# A nanobody against a type III pantothenate kinase

The target was a type III pantothenate kinase from a Betaproteobacteria bacterium, possibly just one domain of it. Pantothenate kinases catalyse the first step of coenzyme A synthesis.

Target sequence: MILVLDCGNSRLKWGLAGPHGWVSQGNVANQEIGTLALRDWQNLPRPARVVGVNVAGEATRVRVEAQLDRRAPPRC

Starting nanobody (VHH): QVQLVESGGGLVQAGGSLRLSCAASGYTSRIKAVGWYRQAPGKERELVAGILLAVGWTYYADSVKGRFTISRDNAKNTVYLQMNSLKPEDTAVYYCAAGFFDGGLTLYWGQGTQVTVSS

Predicted structure:
């Protein structure tokens, strides 16, 4: 499964992609990205990869990474 | 494998303060995020405050900004919610939950503590 991130100016869009399409997807205001593990991402399967598109800067990457048990940050 | 115990709830007059504690036991070193939630009778559970432990980033719902403060004591494996300027609409059962990575994103819940704010 692949977690796909699209880091817009005001909102982060996200989707968990499986072999047959989207398993789960949503979006969150940029100032609330750190709540994903406490809301939208609870009980999600562990993604094998995290892929990011668009710019969101270091703060978004750090907040996403802090919620995931992964070394490689997303490219936002 | 992780147990959470909330404490510090009770009856308080409007304008008063309470401090909730969420004490974690078990394999606590893997916890990444902690949230305080509340659920009033007949309403959905809502996230009121959260903290990302690795970086110290905090979140507050608009209804509690400026009144509630989330904090942590790593030596005690405890997260606190300081609730000031309490209002009757803050009356709810308060739950803490912790994000734990083991094969996926897992959220572990406490049993809750009642907060009642009288006018």
């Amino acid at each position: 499964m692949i977690l796909v991130l699209d880091c817009g100016n005001s909102r982060l869009k996200w989707g968990l992609a499986g072999p047959h399409g989207w398993v789960s997807q949503g979006n969150v205001a940029n100032q609330e990205i750190g709540t994903l593990a406490l809301r939208d991402w609870q009980n999600l399967p562990r993604p094998a990869r995290v892929v990011g598109v668009n710019v969101a800067g270091e703060a978004t990457r750090v907040r996403v990474e802090a919620q995931l048990d992964r070394r490689a940050p997303p490219r936002c | 494998q992780v147990q959470l115990v909330e404490s510090g709830g009770g009856l308080v007059q409007a304008g008063g303060s309470l401090r909730l504690s969420c004490a974690a036991s078990g394999y606590t070193s893997r916890i990444k995020a902690v949230g305080w939630y509340r659920q009033a009778p007949g309403k959905e559970r809502e996230l009121v405050a959260g903290i990302l432990l690795a970086v110290g980033w905090t979140y507050y719902a608009d209804s509690v900004k400026g009144r509630f403060t989330i904090s942590r004591d790593n030596a005690k494996n405890t997260v606190y919610l300081q609730m000031n300027s309490l209002k009757p609409e803050d009356t709810a059962v308060y739950y803490c939950a912790a994000g734990f990575f083991d094969g996926g994103l897992t959220l572990y819940w406490g049993q809750g503590t009642q907060v009642t704010v009288s006018s």

The site comprised helical residues between Ile33 and Leu38 and between Val62 and Gln67, their neighbouring loops, and Leu3 on a strand. Numbering runs sequentially along each chain and follows no antibody scheme.

All structures and binding outcomes here were predicted by computer, and none was measured. Each candidate was compared with its parent, the best design up to that point.

## The binder's CDR3 and CDR1

The first candidate, F101L, reduced predicted binding. The starting nanobody could not be placed reliably on the target, and exchanging this CDR3 ring for a branched side chain left it unplaced, so contacts offered no explanation.

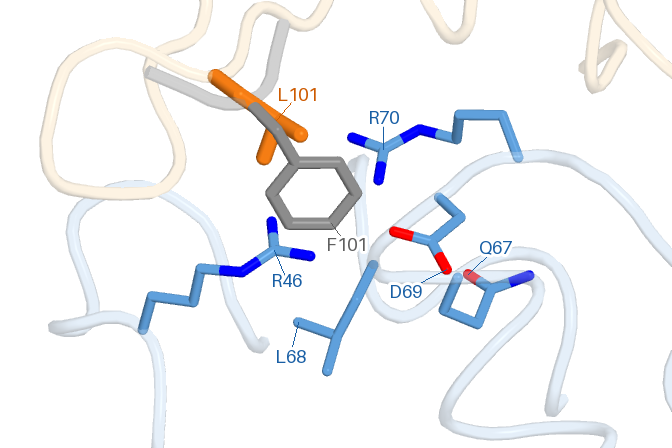
F101L near target Arg46, Leu68 and Asp69, with the old side chain gray, the new one orange and the target's residues blue. Dashes in these pictures mark polar contacts in a single prediction; the text goes by what most predictions agree on, which may be fewer bonds.

T106S/L107D also reduced predicted binding. The pair removed a methyl group and replaced a hydrophobic CDR3 side chain with an acid. The binder's position stayed uncertain, and the two effects could not be separated.

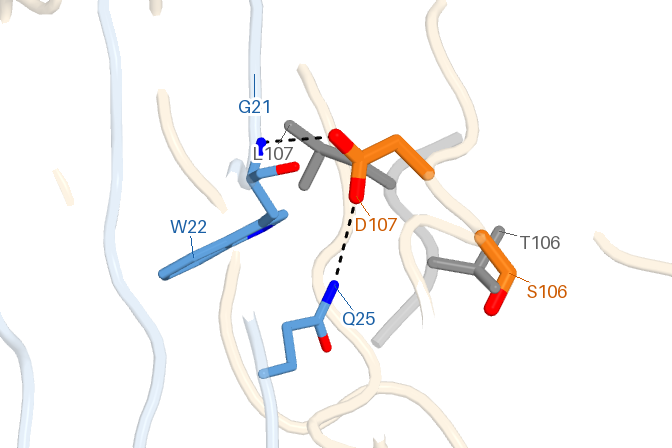
T106S/L107D near target Gly21, Trp22 and Gln25, with the old binder laid onto the new pose.

With G35K, predicted binding was again reduced. A long, positively charged side chain replaced a CDR1 glycine, but there was still no dependable complex to interpret.

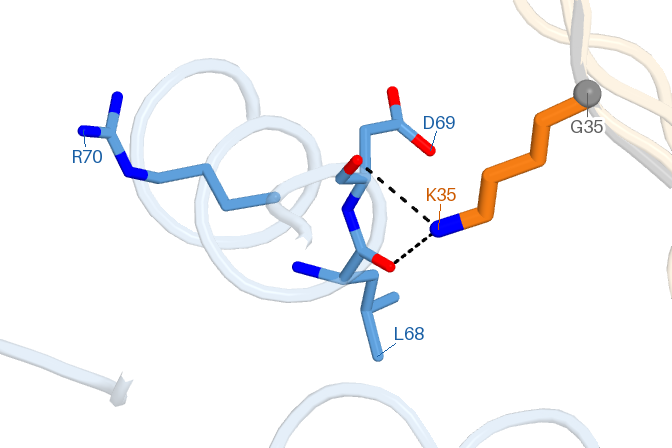
G35K near target Leu68, Asp69 and Arg70, with the old binder laid onto the new pose.

F100A greatly improved predicted binding, and this candidate became the parent. The binder now had a defined position, although its Ala100 made no consistent contact with the target. The benefit was presumably indirect: removing the bulky ring may have let CDR3 take a shape that fitted the site.

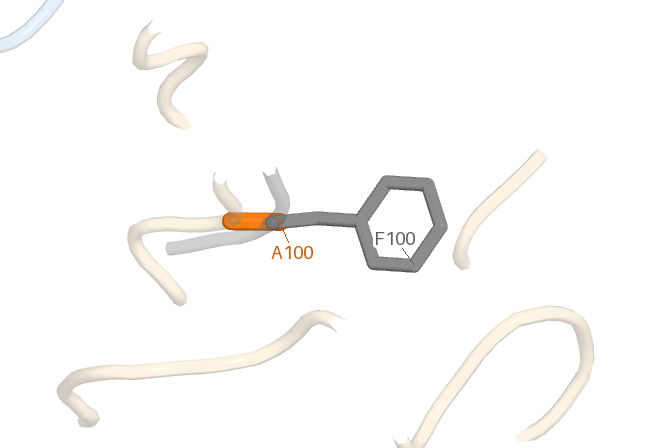
F100A, with no target residue close enough to be drawn.

D102G reduced predicted binding. The binder's Asp102 had lacked a stable partner, whereas glycine formed a backbone hydrogen bond with target Leu44. The surroundings shifted too: binder Phe101 left target Arg46 and Asp69 for Leu3 and Trp41, binder Leu52 lost target Arg63, and binder Arg30 gained a salt bridge to target Asp69. In this parent, the new contacts apparently did not repay those lost.

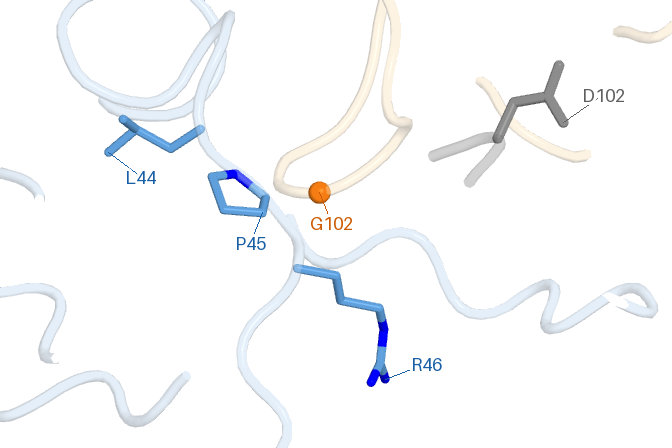
D102G near target Leu44, Pro45 and Arg46, with the old binder laid onto the new pose.

## CDR2 and the target's helices

L52P sharply reduced predicted binding. The binder's Leu52, in CDR2, had rested against target Gly34, Arg63 and Gln67, bridging both helical stretches. With proline, the complex was no longer well defined. Proline has less reach and constrains the backbone, and either could have disrupted that bridge.

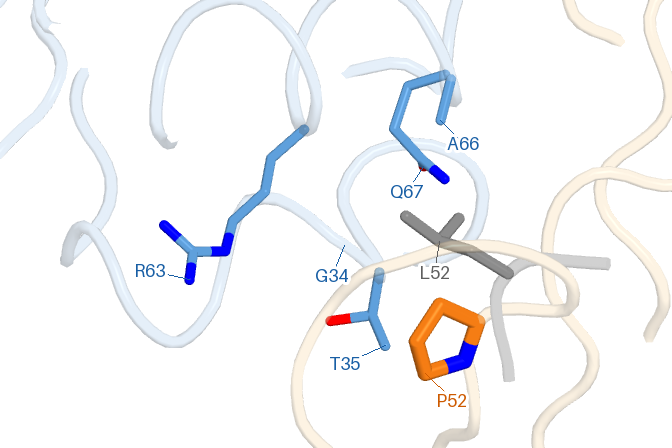
L52P near target Gly34, Arg63 and Gln67.

Predicted binding was also greatly reduced by L52Q/F101H. Binder Leu52 had met the helices, while binder Phe101 had lain against target Arg46, Leu68 and Asp69. Making both more polar left no reliable placement, plausibly through lost hydrophobic packing, though neither change could be blamed alone.

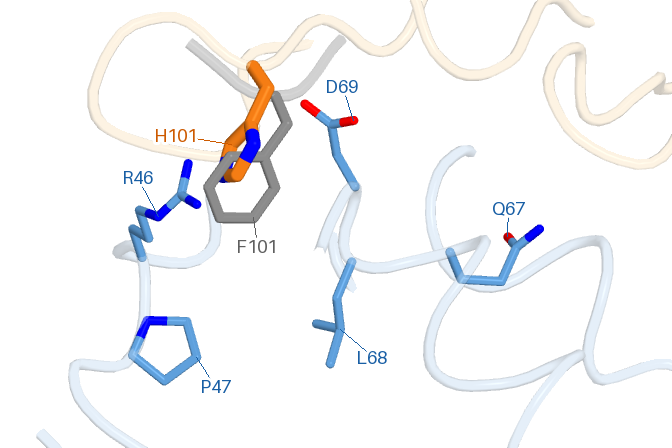
F101H near target Arg46, Leu68 and Asp69.

## CDR3 along the target's loops

L105W improved predicted binding and was carried forward. The binder's Leu105 had contacted target Ala37, Trp41 and Leu44, with a backbone hydrogen bond to Leu44. Tryptophan kept all of these, reached target Pro47 and Leu68, and added hydrogen bonds to the backbones of Asn43 and Gln67. Its broad ring probably filled this hydrophobic patch better while supplying an NH donor.

Nearby, binder Phe101 gained target Pro47 and binder Asp102 gained a hydrogen bond to target Arg46. Binder Leu107 lost its backbone bond with target Gln42.

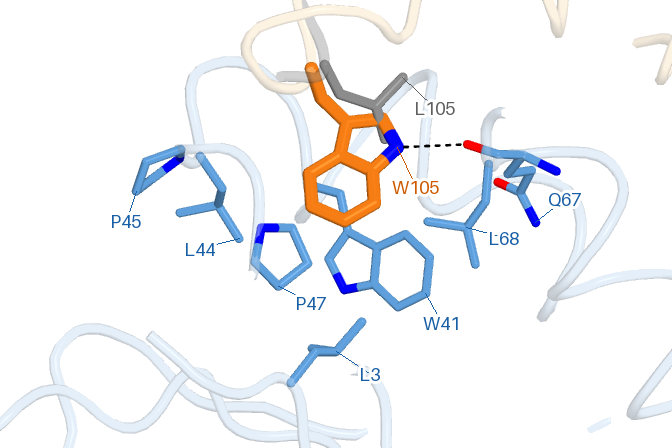
L105W near target Trp41, Leu44, Pro47, Gln67 and Leu68.

On this parent, F101L reduced predicted binding. The binder's phenylalanine had spanned target Arg46, Pro47, Leu68 and Asp69, whereas leucine touched only the last two. The smaller side chain seemed unable to cover both loops as fully.

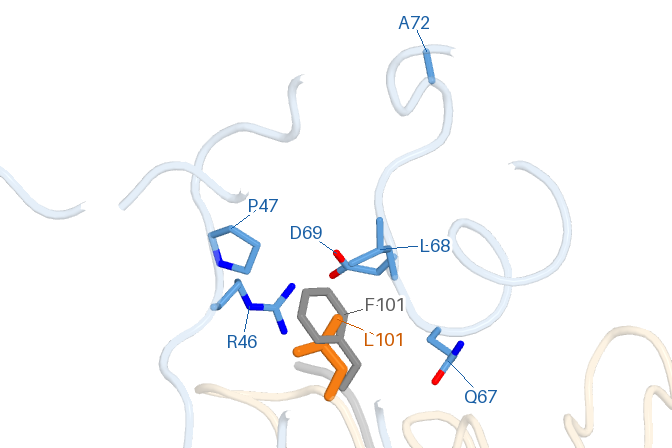
F101L near target Arg46, Pro47, Leu68 and Asp69.

## CDR2 and CDR3 across the site

G56P/D102G improved predicted binding and gave the next parent. Binder position 56, in CDR2, had no lasting target contact before or after, and binder Gly102 kept the backbone hydrogen bond to target Arg46. Binder Leu47 and Leu52 actually lost contact with target Leu38 and Ala66, respectively, so contacts did not explain the gain. Proline may have stiffened CDR2, but it was never tested alone, and the earlier D102G candidate had a different parent.

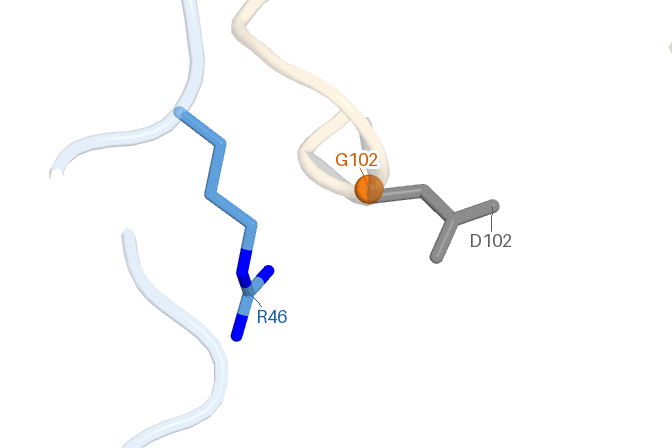
D102G beside target Arg46.

L52I/G104V reduced predicted binding by a large margin. Binder Leu52 had still bridged the helices, and binder Gly104 had only brushed target Leu44, Pro45 and Arg46. Afterwards, the binder had no dependable position. Isoleucine's different branching may have fitted poorly, or valine may have crowded the target's loop.

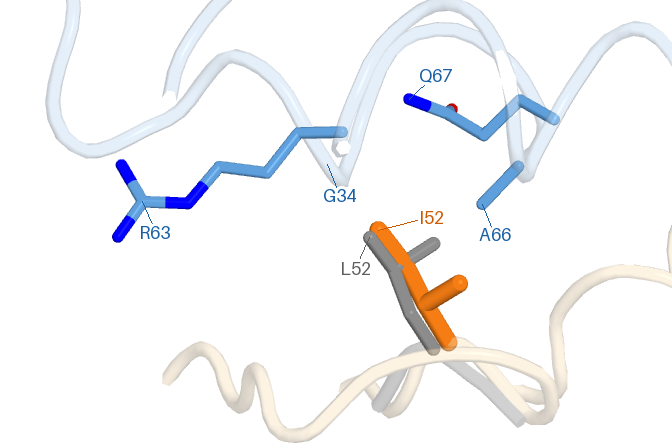
L52I near target Gly34, Arg63, Ala66 and Gln67.

F101L, tried on the current parent, reduced predicted binding. This time leucine held target Arg46, Leu68 and Asp69 but missed Pro47, again covering less than the ring had. A new contact between binder Val55 and target Val62 evidently did not compensate.

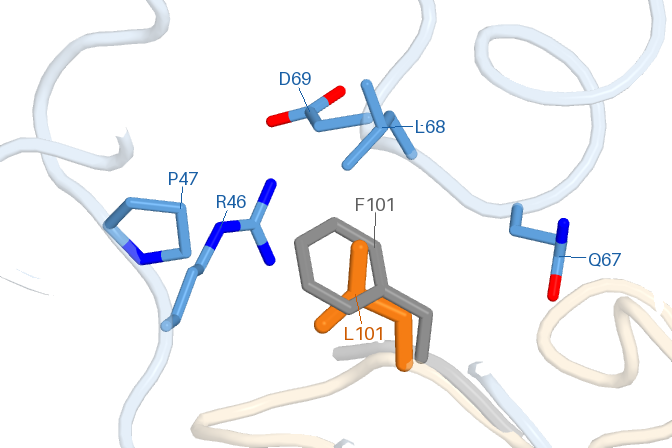
F101L near target Arg46, Pro47, Leu68 and Asp69.

Predicted binding was likewise reduced by F101E. Glutamate gave up target Arg46, Pro47 and Leu68. It touched target Arg70 and hydrogen-bonded to its backbone, but also sat beside target Asp69, where like charges probably repelled. Binder Gly103 and Trp105 lost their backbone bonds with target Arg46 and Leu44, respectively. Gains at binder Leu47, Val55 and Gly102 seemed insufficient to offset this.

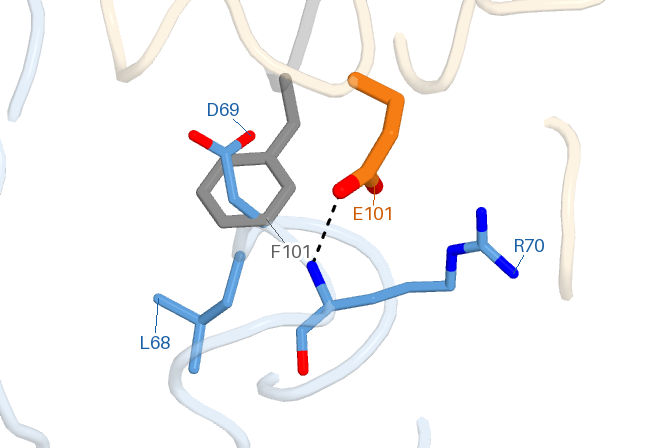
F101E near target Leu68, Asp69 and Arg70, with the old binder laid onto the new pose.

G99P/F101Y reduced predicted binding. Binder position 99 only grazed target Ala37 and Leu38 as either residue, while tyrosine exchanged phenylalanine's broad packing for faint contact with target Leu68 and Asp69. Binder Leu47 and Val55 gained contacts, but binder Lys32 and Leu107 lost some, and the backbone bond from binder Gly103 to target Arg46 disappeared. Either the added hydroxyl or the rigid proline could have displaced CDR3.

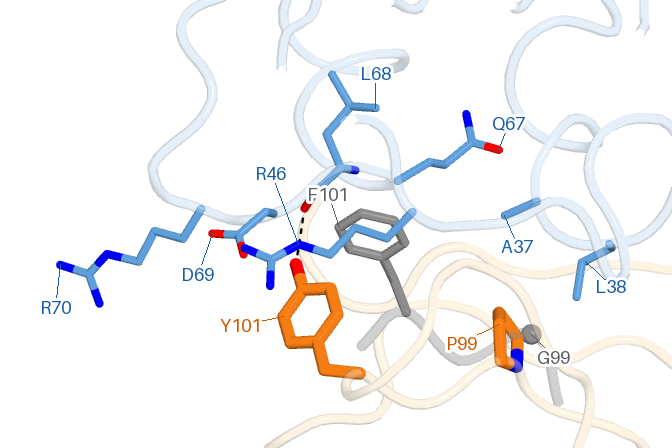
G99P/F101Y near target Ala37, Leu38, Arg46, Leu68 and Asp69.

## Side chains facing the helices

W57Y improved predicted binding, and the change was kept. The binder's Trp57, in CDR2, had lain against target Glu32, Gly34, Thr35 and Arg63. Tyrosine retained Gly34 and Arg63, added Gln31, and hydrogen-bonded to the backbones of Gln31 and Gly34. Its hydroxyl probably suited the exposed backbone where the loop entered the helix. In the framework, binder Leu47 also regained target Leu38.

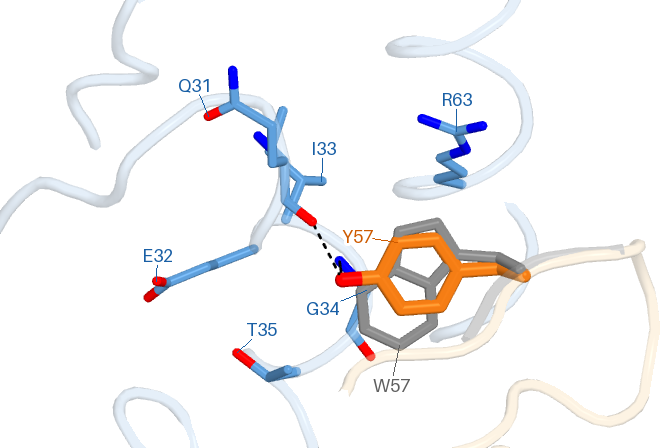
W57Y near target Gln31, Glu32, Gly34, Thr35 and Arg63.

With W105F, predicted binding was reduced. Phenylalanine preserved the packing against target Trp41, Leu44 and Leu68 and the backbone bonds with Asn43 and Leu44. It lost target Ala37, Pro47 and the hydrogen bond to Gln67. Like leucine before it, phenylalanine lacked tryptophan's breadth and ring NH, which likely explained the difference.

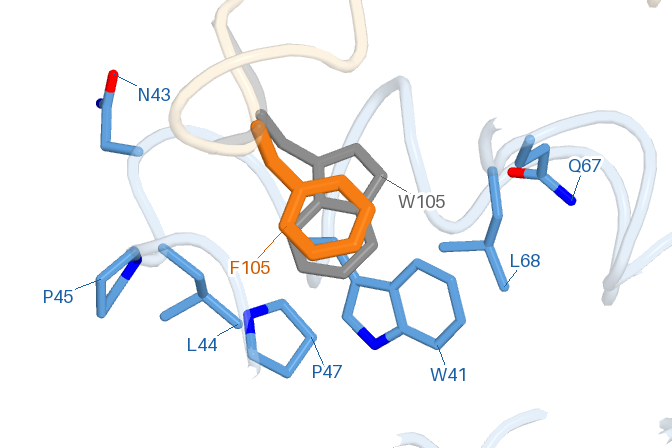
W105F near target Trp41, Leu44, Pro47, Gln67 and Leu68.

L52S/G99R greatly reduced predicted binding. Serine shortened the binder side chain that had bridged the helices, while arginine put bulk and charge where glycine had skimmed target Ala37 and Leu38. The model no longer settled on a complex, and either change could have been responsible.

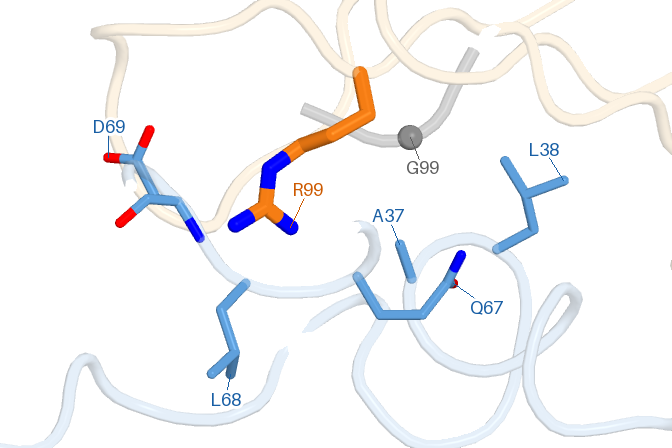
G99R near target Ala37, Leu38, Gln67 and Leu68.

## The interface as a whole

The best design carried G56P/W57Y/F100A/D102G/L105W. Its predicted binding was greatly improved over the start, and its interface was modelled with confidence.

Final nanobody: QVQLVESGGGLVQAGGSLRLSCAASGYTSRIKAVGWYRQAPGKERELVAGILLAVPYTYYADSVKGRFTISRDNAKNTVYLQMNSLKPEDTAVYYCAAGAFGGGWTLYWGQGTQVTVSS

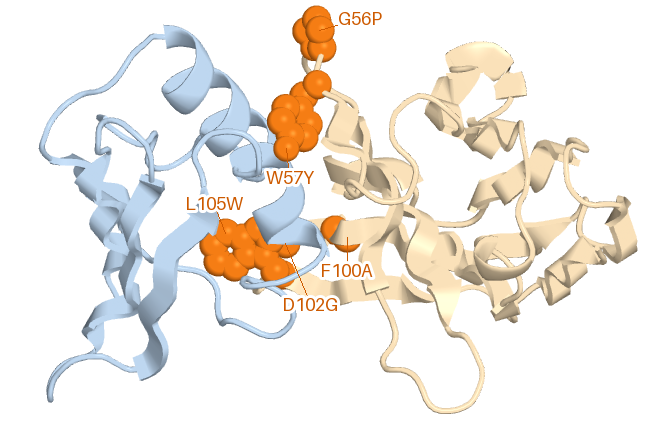
The whole final complex, with the target pale blue, the binder pale orange and the side chains that differ from the start as orange spheres.

Along the target's loops, the predictions favored two aromatic anchors in CDR3. Binder Trp105 covered the hydrophobic patch around target Trp41, Leu44, Pro47 and Leu68 and hydrogen-bonded to the Gln67 backbone. Binder Phe101 spanned target Arg46, Pro47, Leu68 and Asp69. Around them, the CDR3 backbone bonded to target Asn43, Leu44 and Arg46, and a small residue was preferred at binder position 100.

At the helices, the predictions favored leucine at binder position 52, against target Gly34, Arg63 and Gln67, and tyrosine at 57 to reach the target's backbone. Binder Ala33, Tyr37, Leu47 and Leu107 also gathered around target Leu38. Pro56 and Gly102 were supported only as a pair.

The predictions argued against restoring phenylalanine at binder position 100, shrinking the anchors at 101 or 105, and placing an acid beside target Asp69. They argued most strongly for leaving binder Leu52 alone: every candidate that replaced it lost a defined complex, although only proline was tested by itself.